Fitting a nanobody to a bacterial antibiotic biosynthesis monooxygenase

A glutamine, with an amide that can both give and accept hydrogen bonds, sits amid the helical surface that this nanobody is modelled to cover. The target is a bacterial antibiotic biosynthesis monooxygenase. Nothing here has been tested at the bench, so all structures and effects on binding are computed predictions.

Target sequence: MSNALTWIVLMSVRDGELDNARTLMREMVESTQAEPGTLAYEWFLTEDSSTCHLYERYADSDAAMVHIGTFGQKYAERFMGCFEPTNVHVYGEPSAEARTALDEFDATYFGTFGGFFR

Starting nanobody: QVQLQESGGGLVQPGGSLRLSCAASGDIFSIFIVGWYRQSPGKQRELVATIFKSGYTAHVYSVKGRFTISRENAKNAWYLQMNSLKPEDTGVYYCHAVDRGFKSSWGQGTQVTVSS

The predicted pose of the binder on its target:
Amino acid sequence: MSNALTWIVLMSVRDGELDNARTLMREMVESTQAEPGTLAYEWFLTEDSSTCHLYERYADSDAAMVHIGTFGQKYAERFMGCFEPTNVHVYGEPSAEARTALDEFDATYFGTFGGFFR
Amino acid sequence: QVQLQESGGGLVQPGGSLRLSCAASGDIFSIFIVGWYRQSPGKQRELVATIFKSGYTAHVYSVKGRFTISRENAKNAWYLQMNSLKPEDTGVYYCHAVDRGFKSSWGQGTQVTVSS
């Protein structure tokens, strides 16, 4: 059974903040590349750049906690200045600690129903 | 608004230990995450350790198991236990708190000097 934890952050880009959002995204990607337990970290924009989805995958809940800690400490305030999150959808079986942390983001949880990841 | 005050810094020989303390006052129930940063001379602040409201620690900077972050709920205080100190650990150490609105609060810092 996989311990991997995946989520998607659904958000809009605040009016006039696209350049700041791009700068922040690049900083967060560089920081996240140093996290050995982060398996995927991909940002997607609609053609008009008004809506952004962030796809994240972690080897396990401990790896997820490392990322959440770094986000909260280094990036959260700037992030909320550039983006307006609307939903966080979490896939997998988070530990009690990971669930407690993700609840601070009003996450919706989807348990494993089937399938595989290569 | 949260106010933070660090203490416990000082001069120590290589291989020694120090315990830093961070006392919080004000709107302390809004804090969901606390971290310790350090700033070495001529460098930018770097995150050393993080602790969540639940007490779970997330390891974001490796000091090879030499540092341990902890919390004492009864005192509204956080600690950084620093063992096997090295000259490169010299710097100003800051306590940092993030509330549920994602607002940052910083302490004034405490100096740690490890003389070789």
């Amino acid at each position: 059974m996989s311990n991997a934890l995946t989520w998607i952050v659904l958000m809009s880009v605040r009016d006039g903040e696209l350049d700041n959002a791009r700068t922040l995204m690049r900083e967060m990607v560089e920081s996240t590349q140093a996290e050995p337990g982060t398996l995927a970290y991909e940002w997607f924009l609609t053609e008009d750049s008004s809506t952004c989805h962030l796809y994240e995958r972690y080897a396990d809940s401990d790896a997820a906690m490392v990322h959440i800690g770094t986000f909260g400490q280094k990036y959260a305030e700037r992030f909320m200045g550039c983006f307006e999150p609307t939903n966080v959808h979490v896939y997998g079986e988070p530990s009690a600690e990971a669930r407690t942390a993700l609840d601070e983001f009003d996450a919706t949880y989807f348990g494993t129903f089937g399938g595989f990841f290569r | 608004q949260v106010q933070l005050q660090e203490s416990g810094g000082g001069l120590v020989q290589p291989g020694g230990s120090l315990r830093l303390s961070c006392a919080a006052s004000g709107d302390i129930f809004s804090i969901f995450i606390v971290g310790w940063y350090r700033q070495s001379p001529g460098k930018q602040r770097e995150l050393v350790a993080t602790i969540f409201k639940s007490g779970y620690t997330a390891h974001v900077y490796s000091v090879k198991g030499r540092f341990t972050i902890s919390r004492e709920n009864a005192k509204n205080a956080w600690y950084l236990q620093m063992n096997s100190l090295k000259p490169e650990d010299t710097g100003v150490y800051y306590c940092h708190a993030v509330d549920r609105g994602f607002k940052s609060s910083w302490g004034q810092g405490t100096q740690v000097t490890v003389s070789s």

Numbering runs sequentially along each chain, not by an antibody scheme. The glutamine is target Gln73, which starts out hydrogen-bonded to the binder's Val34, Tyr37 and His96. Binder Phe52 lies against target Met65, Ile68, Gly69 and Ala101, and binder Phe102 against target Ala76, Met80 and Phe105. Every replacement below is in the binder, and each mutant is built from and compared with the working design, the best one so far.

Mutant 1. What does Tyr56→Lys do in CDR2? Result: It ranks better and is carried forward. The tyrosine hydrogen-bonds to target Asp62 and rests against Met65 and Glu97. Lysine keeps both packing contacts and makes a salt bridge to Asp62, so a positive charge probably suits this acidic neighborhood.

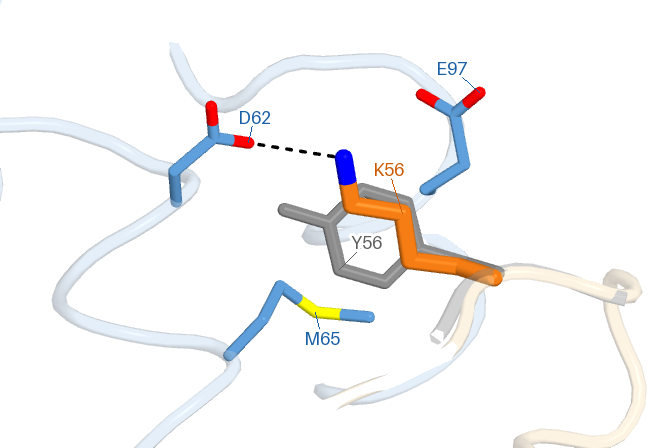
Tyr56→Lys beside target Asp62, Met65 and Glu97, with the old side chain gray, the new one orange and target residues blue. Throughout, dashed lines are the polar contacts of just the one model drawn; a bond that most other predictions lack is treated as absent in the text.

Mutant 2. How do Phe52→Leu in CDR2 and His96→Gln, Val98→Tyr and Phe102→Tyr in CDR3 fare together? Result: The set is computed to be strongly unfavorable. No reliable pose emerges, so the new contacts are unknown. Both phenylalanine patches and the His96 hydrogen bond to target Gln73 are altered at once, while a ring is added near target Gly72. No single replacement can be blamed.

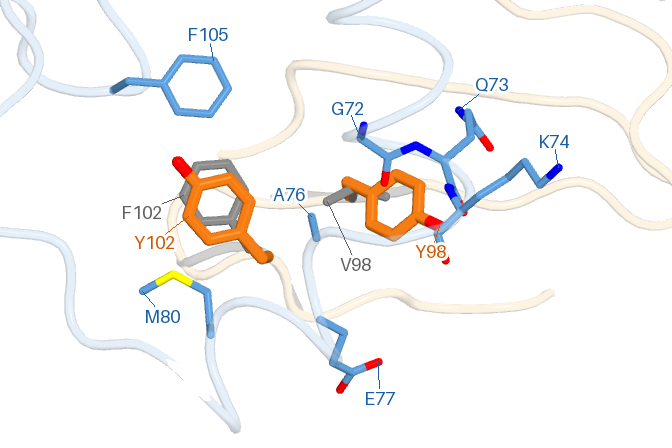
Phe102→Tyr and Val98→Tyr laid onto the earlier pose, near target Gly72, Gln73, Ala76, Met80 and Phe105.

Mutant 3. What about Phe102→Met alone? Result: This mutant ranks worse, and phenylalanine stays. Methionine reaches the same target residues, Ala76, Met80 and Phe105. A flexible chain may fit this nonpolar patch less snugly than a ring in the present setting, though the unchanged partners do not settle the matter.

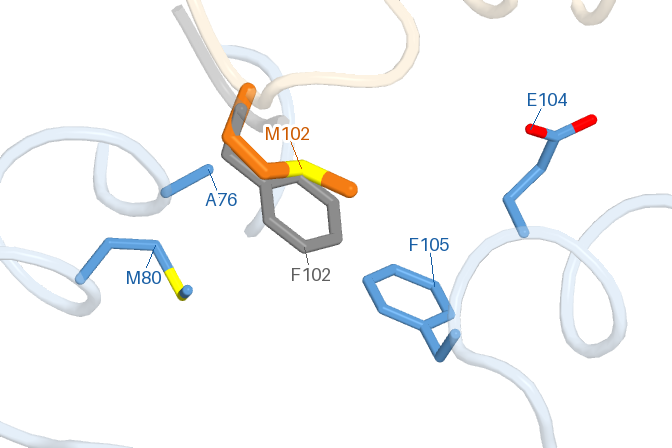
Phe102→Met beside target Ala76, Met80 and Phe105.

Mutant 4. What follows from combining Phe52→Trp, Lys56→Leu, Arg100→Glu and Phe102→Tyr? Result: The combination is predicted to be highly deleterious. The model cannot place the binder with confidence. Leucine cannot keep the salt bridge to target Asp62, glutamate brings a like charge toward target Glu104, and both packing rings grow. Any of these might contribute.

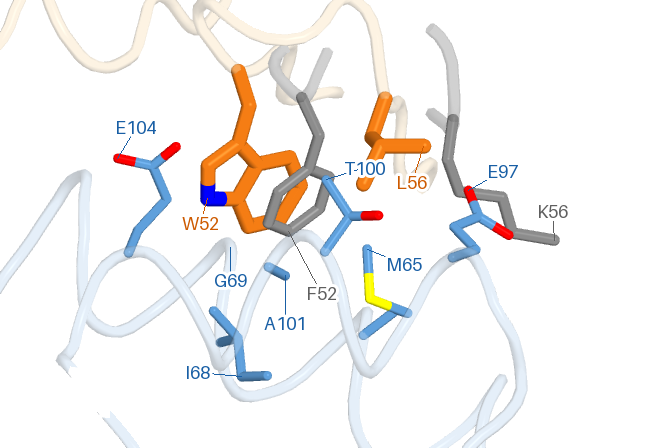
Phe52→Trp and Lys56→Leu near target Met65, Ile68, Gly69, Glu97 and Ala101.

Mutant 5. What does one extra methyl group do, with Gly35→Ala in CDR1? Result: It ranks far worse. The glycine only grazes target Gln73, yet alanine leaves the complex without a dependable pose. There may be no room for a side chain here, or the binder's own fold may need glycine.

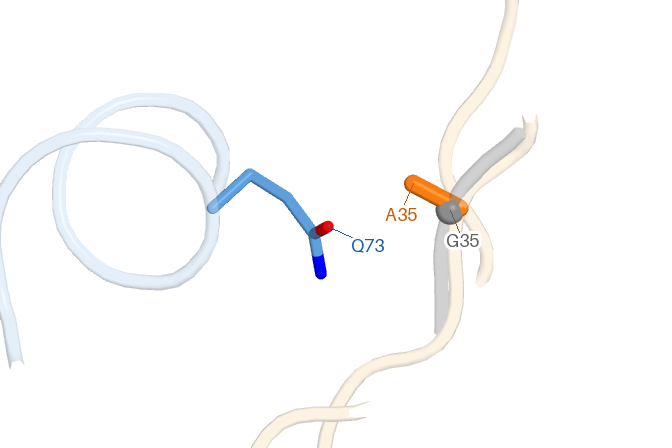
Gly35→Ala next to target Gln73.

Mutant 6. Does the position of a branch matter, as in CDR1's Ile33→Leu? Result: The replacement is computed to be favorable and joins the working design. Isoleucine lies against target Gly69 and Gln73, leucine against Gly72 and Gln73. Glycines leave a helix surface shallow and exposed, and branching farther from the backbone may let leucine settle onto it more comfortably.

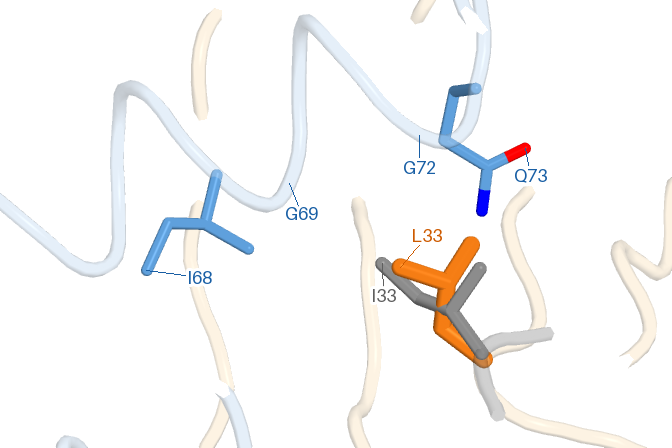
Ile33→Leu over target Gly69, Gly72 and Gln73.

Mutant 7. Where does the pair Gly35→Val and Ser54→Val lead? Result: It is predicted to be strongly deleterious. The original residues make only glancing contact, Gly35 with target Gln73 and CDR2's Ser54 with target Glu97 and Thr100, and the mutant has no trustworthy pose. The earlier alanine makes position 35 the likelier cause, leaving Val54 unjudged.

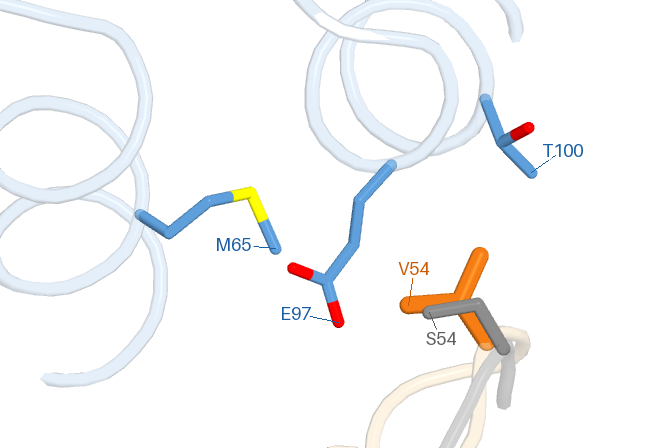
Ser54→Val near target Glu97 and Thr100.

Mutant 8. What happens when Thr50→Val exchanges a hydroxyl for a methyl in CDR2? Result: The mutant ranks much worse. Valine keeps threonine's packing against target Gln73 and adds Gly69, but the binder's Val34 backbone loses its hydrogen bond to Gln73. Since the two side chains have similar shapes, the glutamine seems to prefer a polar neighbor.

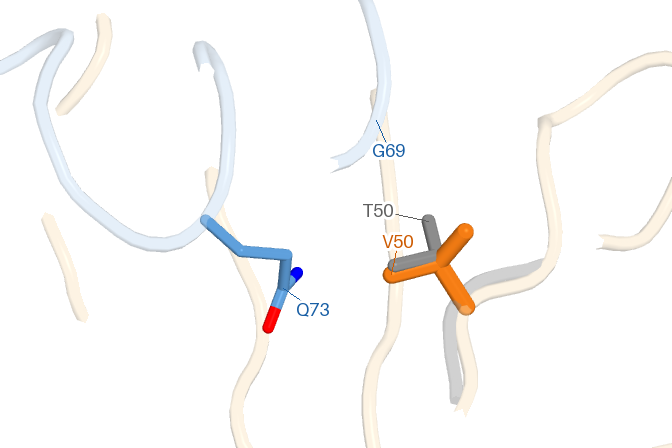
Thr50→Val beside target Gly69 and Gln73.

Mutant 9. How does the design respond to Ala58→Phe in CDR2 with Arg100→His in CDR3? Result: The pair is computed to be very unfavorable. Ala58 only brushes target Met65 and Val66, while Arg100 forms a salt bridge with target Glu104. With no credible pose for the mutant, crowding by the ring and loss of the charge pair remain untested explanations.

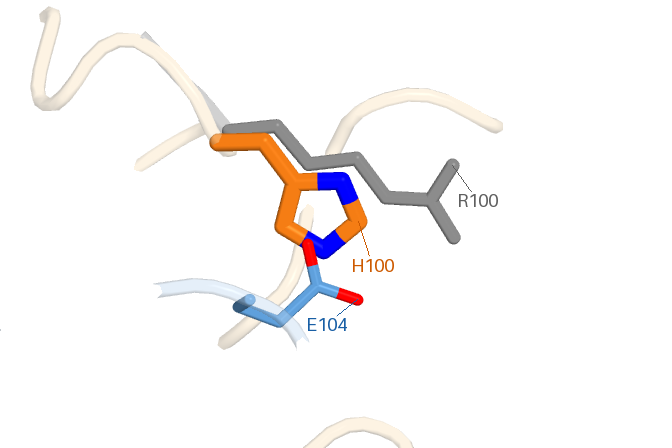
Arg100→His laid onto the earlier pose, beside target Glu104.

Mutant 10. What does a larger ring do in CDR1, with Phe32→Trp? Result: It ranks far worse, so Phe32 remains. Phenylalanine touches target Ala101, Glu104 and Phe105. Tryptophan gives up Ala101, keeps the other two and reaches Ile68 and Gly72. These contacts do not explain so large a setback.

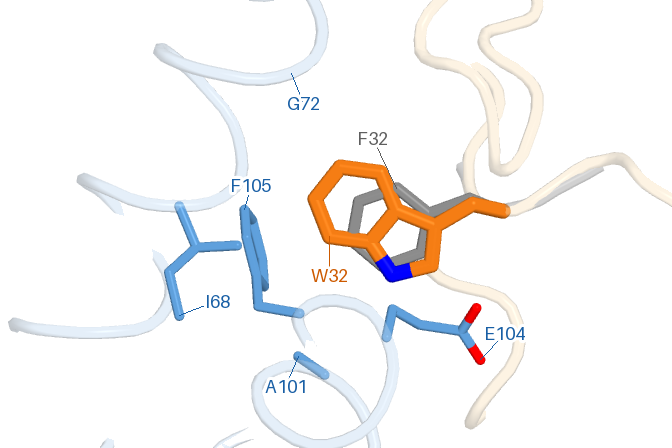
Phe32→Trp among target Ile68, Gly72, Ala101, Glu104 and Phe105.

Mutant 11. What comes of CDR3's Ser104→Lys, next to target Glu77? Result: The replacement is predicted to be deleterious. Serine hydrogen-bonds to Glu77 through both backbone and side chain, whereas lysine merely skims target Gln73, Lys74 and Glu77. Binder Val98 gains contact with Gln73, but binder Arg100 loses its salt bridge to target Glu104. Well-placed short hydrogen bonds appear more valuable here than a nearby opposite charge.

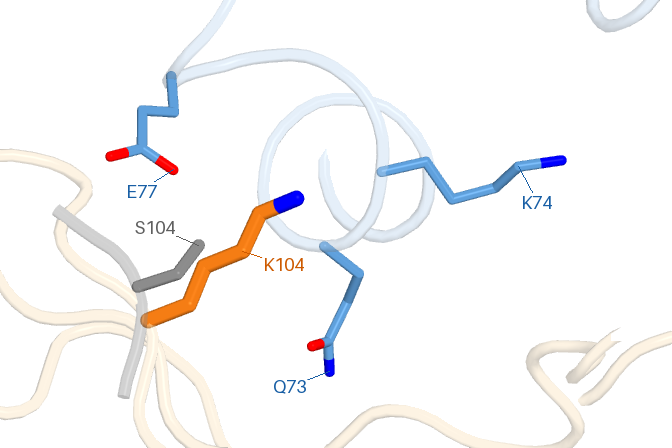
Ser104→Lys near target Gln73, Lys74 and Glu77.

Mutant 12. What if Thr50→Asn accompanies Phe102→Met? Result: Together they rank better, and both are kept. Where threonine packs against target Gln73, asparagine hydrogen-bonds to it and to the backbone of target Gly69. Met102 keeps the ring's three partners. Binder Leu33 gains target Gly69, while binder Phe32 loses target Phe105 and the Val34 backbone bond to Gln73 disappears. Methionine alone ranked worse earlier, which hints at asparagine's contribution, but the background has since changed.

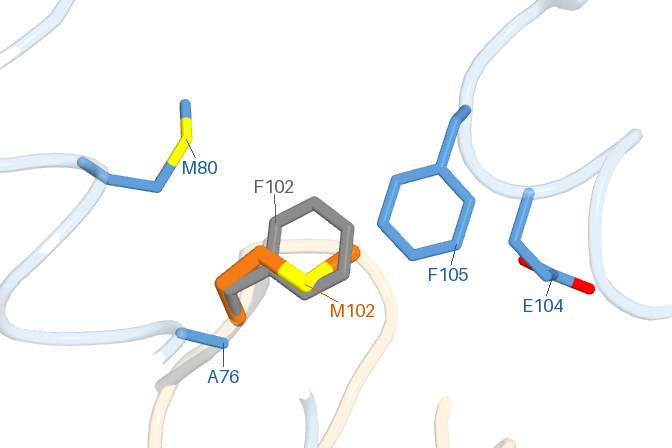
Phe102→Met against target Ala76, Met80 and Phe105.

Mutant 13. How does Phe32→Trp fare in this setting? Result: Now it is computed to be favorable and enters the working design. Phenylalanine has only target Glu104 left as a partner, while tryptophan spans Ile68, Gly72, Glu104 and Phe105. The binder's Ser104 backbone also bonds to target Glu77. Tryptophan has the same partners as in mutant 10, so the reversal presumably comes from its surroundings. Met102, which also touches Phe105, may accommodate it better than Phe102 does.

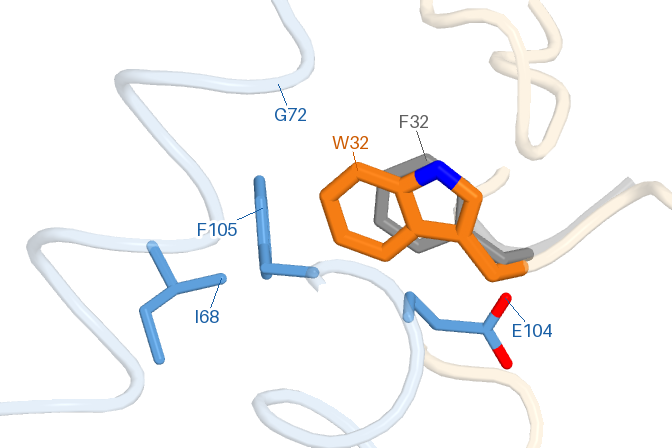
Phe32→Trp beside target Ile68, Gly72, Glu104 and Phe105.

Mutant 14. What does the reversion Asn50→Thr do? Result: It ranks worse, and asparagine is retained. In this comparison both side chains simply pack against target Gln73, but the binder's Ser104 backbone loses its hydrogen bond to target Glu77. The cost may come from a small shift across the interface.

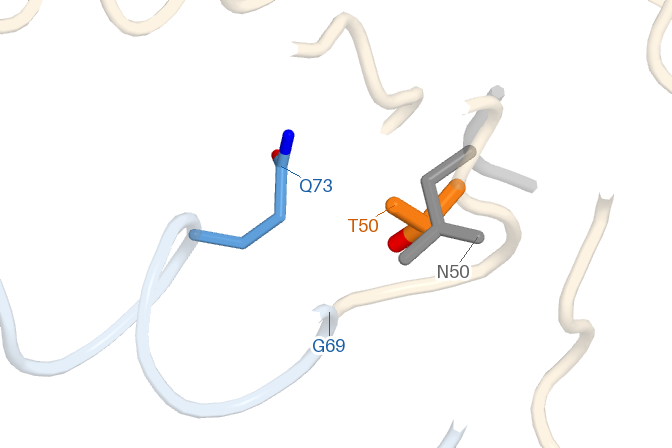
Asn50→Thr beside target Gly69 and Gln73.

Mutant 15. What is the effect of Asp99→Gly and Lys103→Arg in CDR3? Result: The pair is predicted to be neutral and is not adopted. Position 99 has no lasting target contact either way, and arginine, like lysine, scarcely reaches target Glu77. Binder Lys53 gains packing against target Thr100 while the Ser104 backbone bond to Glu77 is lost, changes that may offset each other.

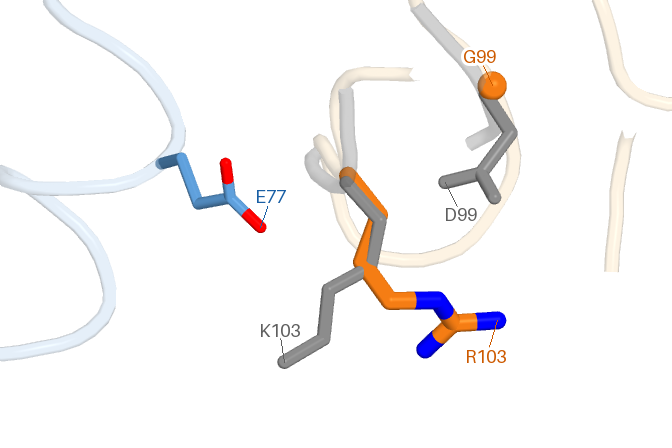
Lys103→Arg and Asp99→Gly, with target Glu77.

Mutant 16. How do Asn50→Thr, Lys53→Ser, Ser54→Val and Asp99→Gly act together? Result: They are predicted to be beneficial, and all four are carried forward. Thr50 now hydrogen-bonds to target Gln73 and packs against both it and Gly69. Position 53 gives up a salt bridge to target Glu104, position 54 moves from target Glu97 to Thr100, and Gly99 stays out of contact. Framework Leu47 of the binder gains target Lys74. Threonine alone ranked worse, so its companions may help seat CDR2, but none can be credited individually.

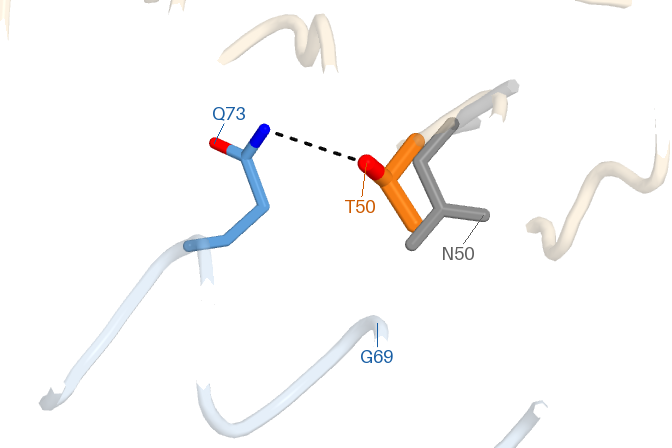
Asn50→Thr against target Gly69 and Gln73.

Mutant 17. What do two amides bring, with Leu33→Gln and Arg100→Asn? Result: This mutant ranks far worse and is set aside. Glutamine keeps leucine's contacts with target Gly69, Gly72 and Gln73 and adds a hydrogen bond to the Gly69 backbone. Target Gln73 gains a bond from the binder's Gly35 backbone but loses one from Tyr37. Neither residue at position 100 holds a steady contact. Burying a polar group at 33 may be costly, although the two replacements are not separated.

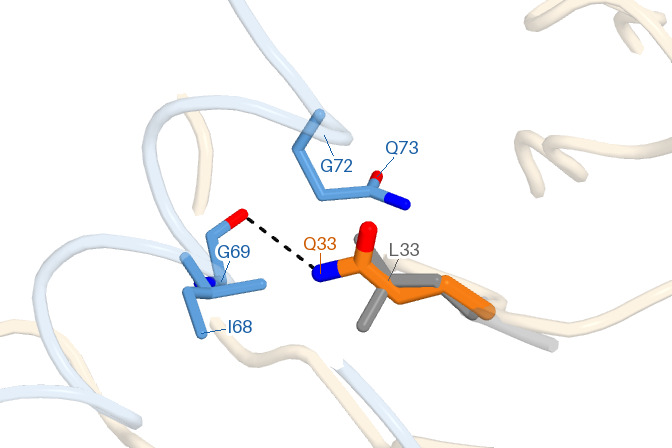
Leu33→Gln over target Gly69, Gly72 and Gln73.

The best design overall is mutant 16, which ranks far better than the start and has a confidently predicted interface. It carries Phe32→Trp, Ile33→Leu, Lys53→Ser, Ser54→Val, Tyr56→Lys, Asp99→Gly and Phe102→Met, with threonine restored at 50.

Final nanobody: QVQLQESGGGLVQPGGSLRLSCAASGDIFSIWLVGWYRQSPGKQRELVATIFSVGKTAHVYSVKGRFTISRENAKNAWYLQMNSLKPEDTGVYYCHAVGRGMKSSWGQGTQVTVSS

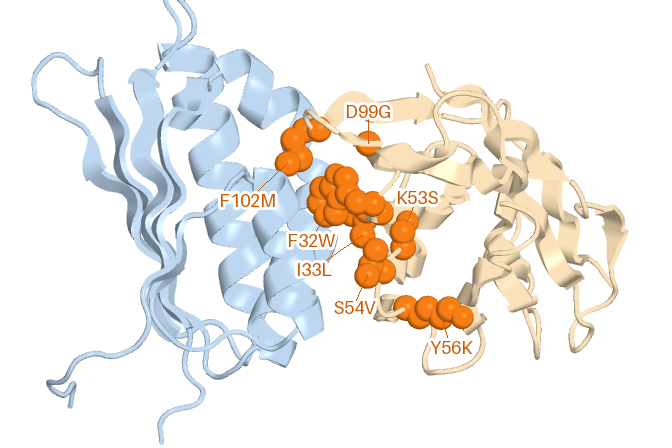
The final complex, with the target pale blue, the binder pale orange and side chains that differ from the start as orange spheres.

What does this target want? The predictions favor polar partners around its Gln73, supplied by binder Tyr37, Thr50 and His96. Position 50 can be threonine or asparagine, depending on its neighbors. Around this center they favor nonpolar packing: binder Leu33 over target Gly69 and Gly72, Phe52 against target Met65, Ile68, Gly69 and Ala101, and Trp32 and Met102 sharing target Phe105. The last two succeed only in a suitable background, as each ranks worse when first tried alone.

At the edges, binder Val54 meets target Thr100, while binder Thr57, His59 and Tyr61 hydrogen-bond to target Glu97, the Met65 backbone and Thr70, respectively. Lysine is favored over tyrosine at 56, although its salt bridge is not among the final contacts.

The predictions argue against a side chain at binder position 35, valine at 50, lysine at 104 and, less certainly, glutamine at 33. Mutants that alter both Phe52 and Phe102 also fare badly, though other replacements accompany them. Extra contacts alone are a poor guide here, and a replacement is worth retesting once its neighbors have changed.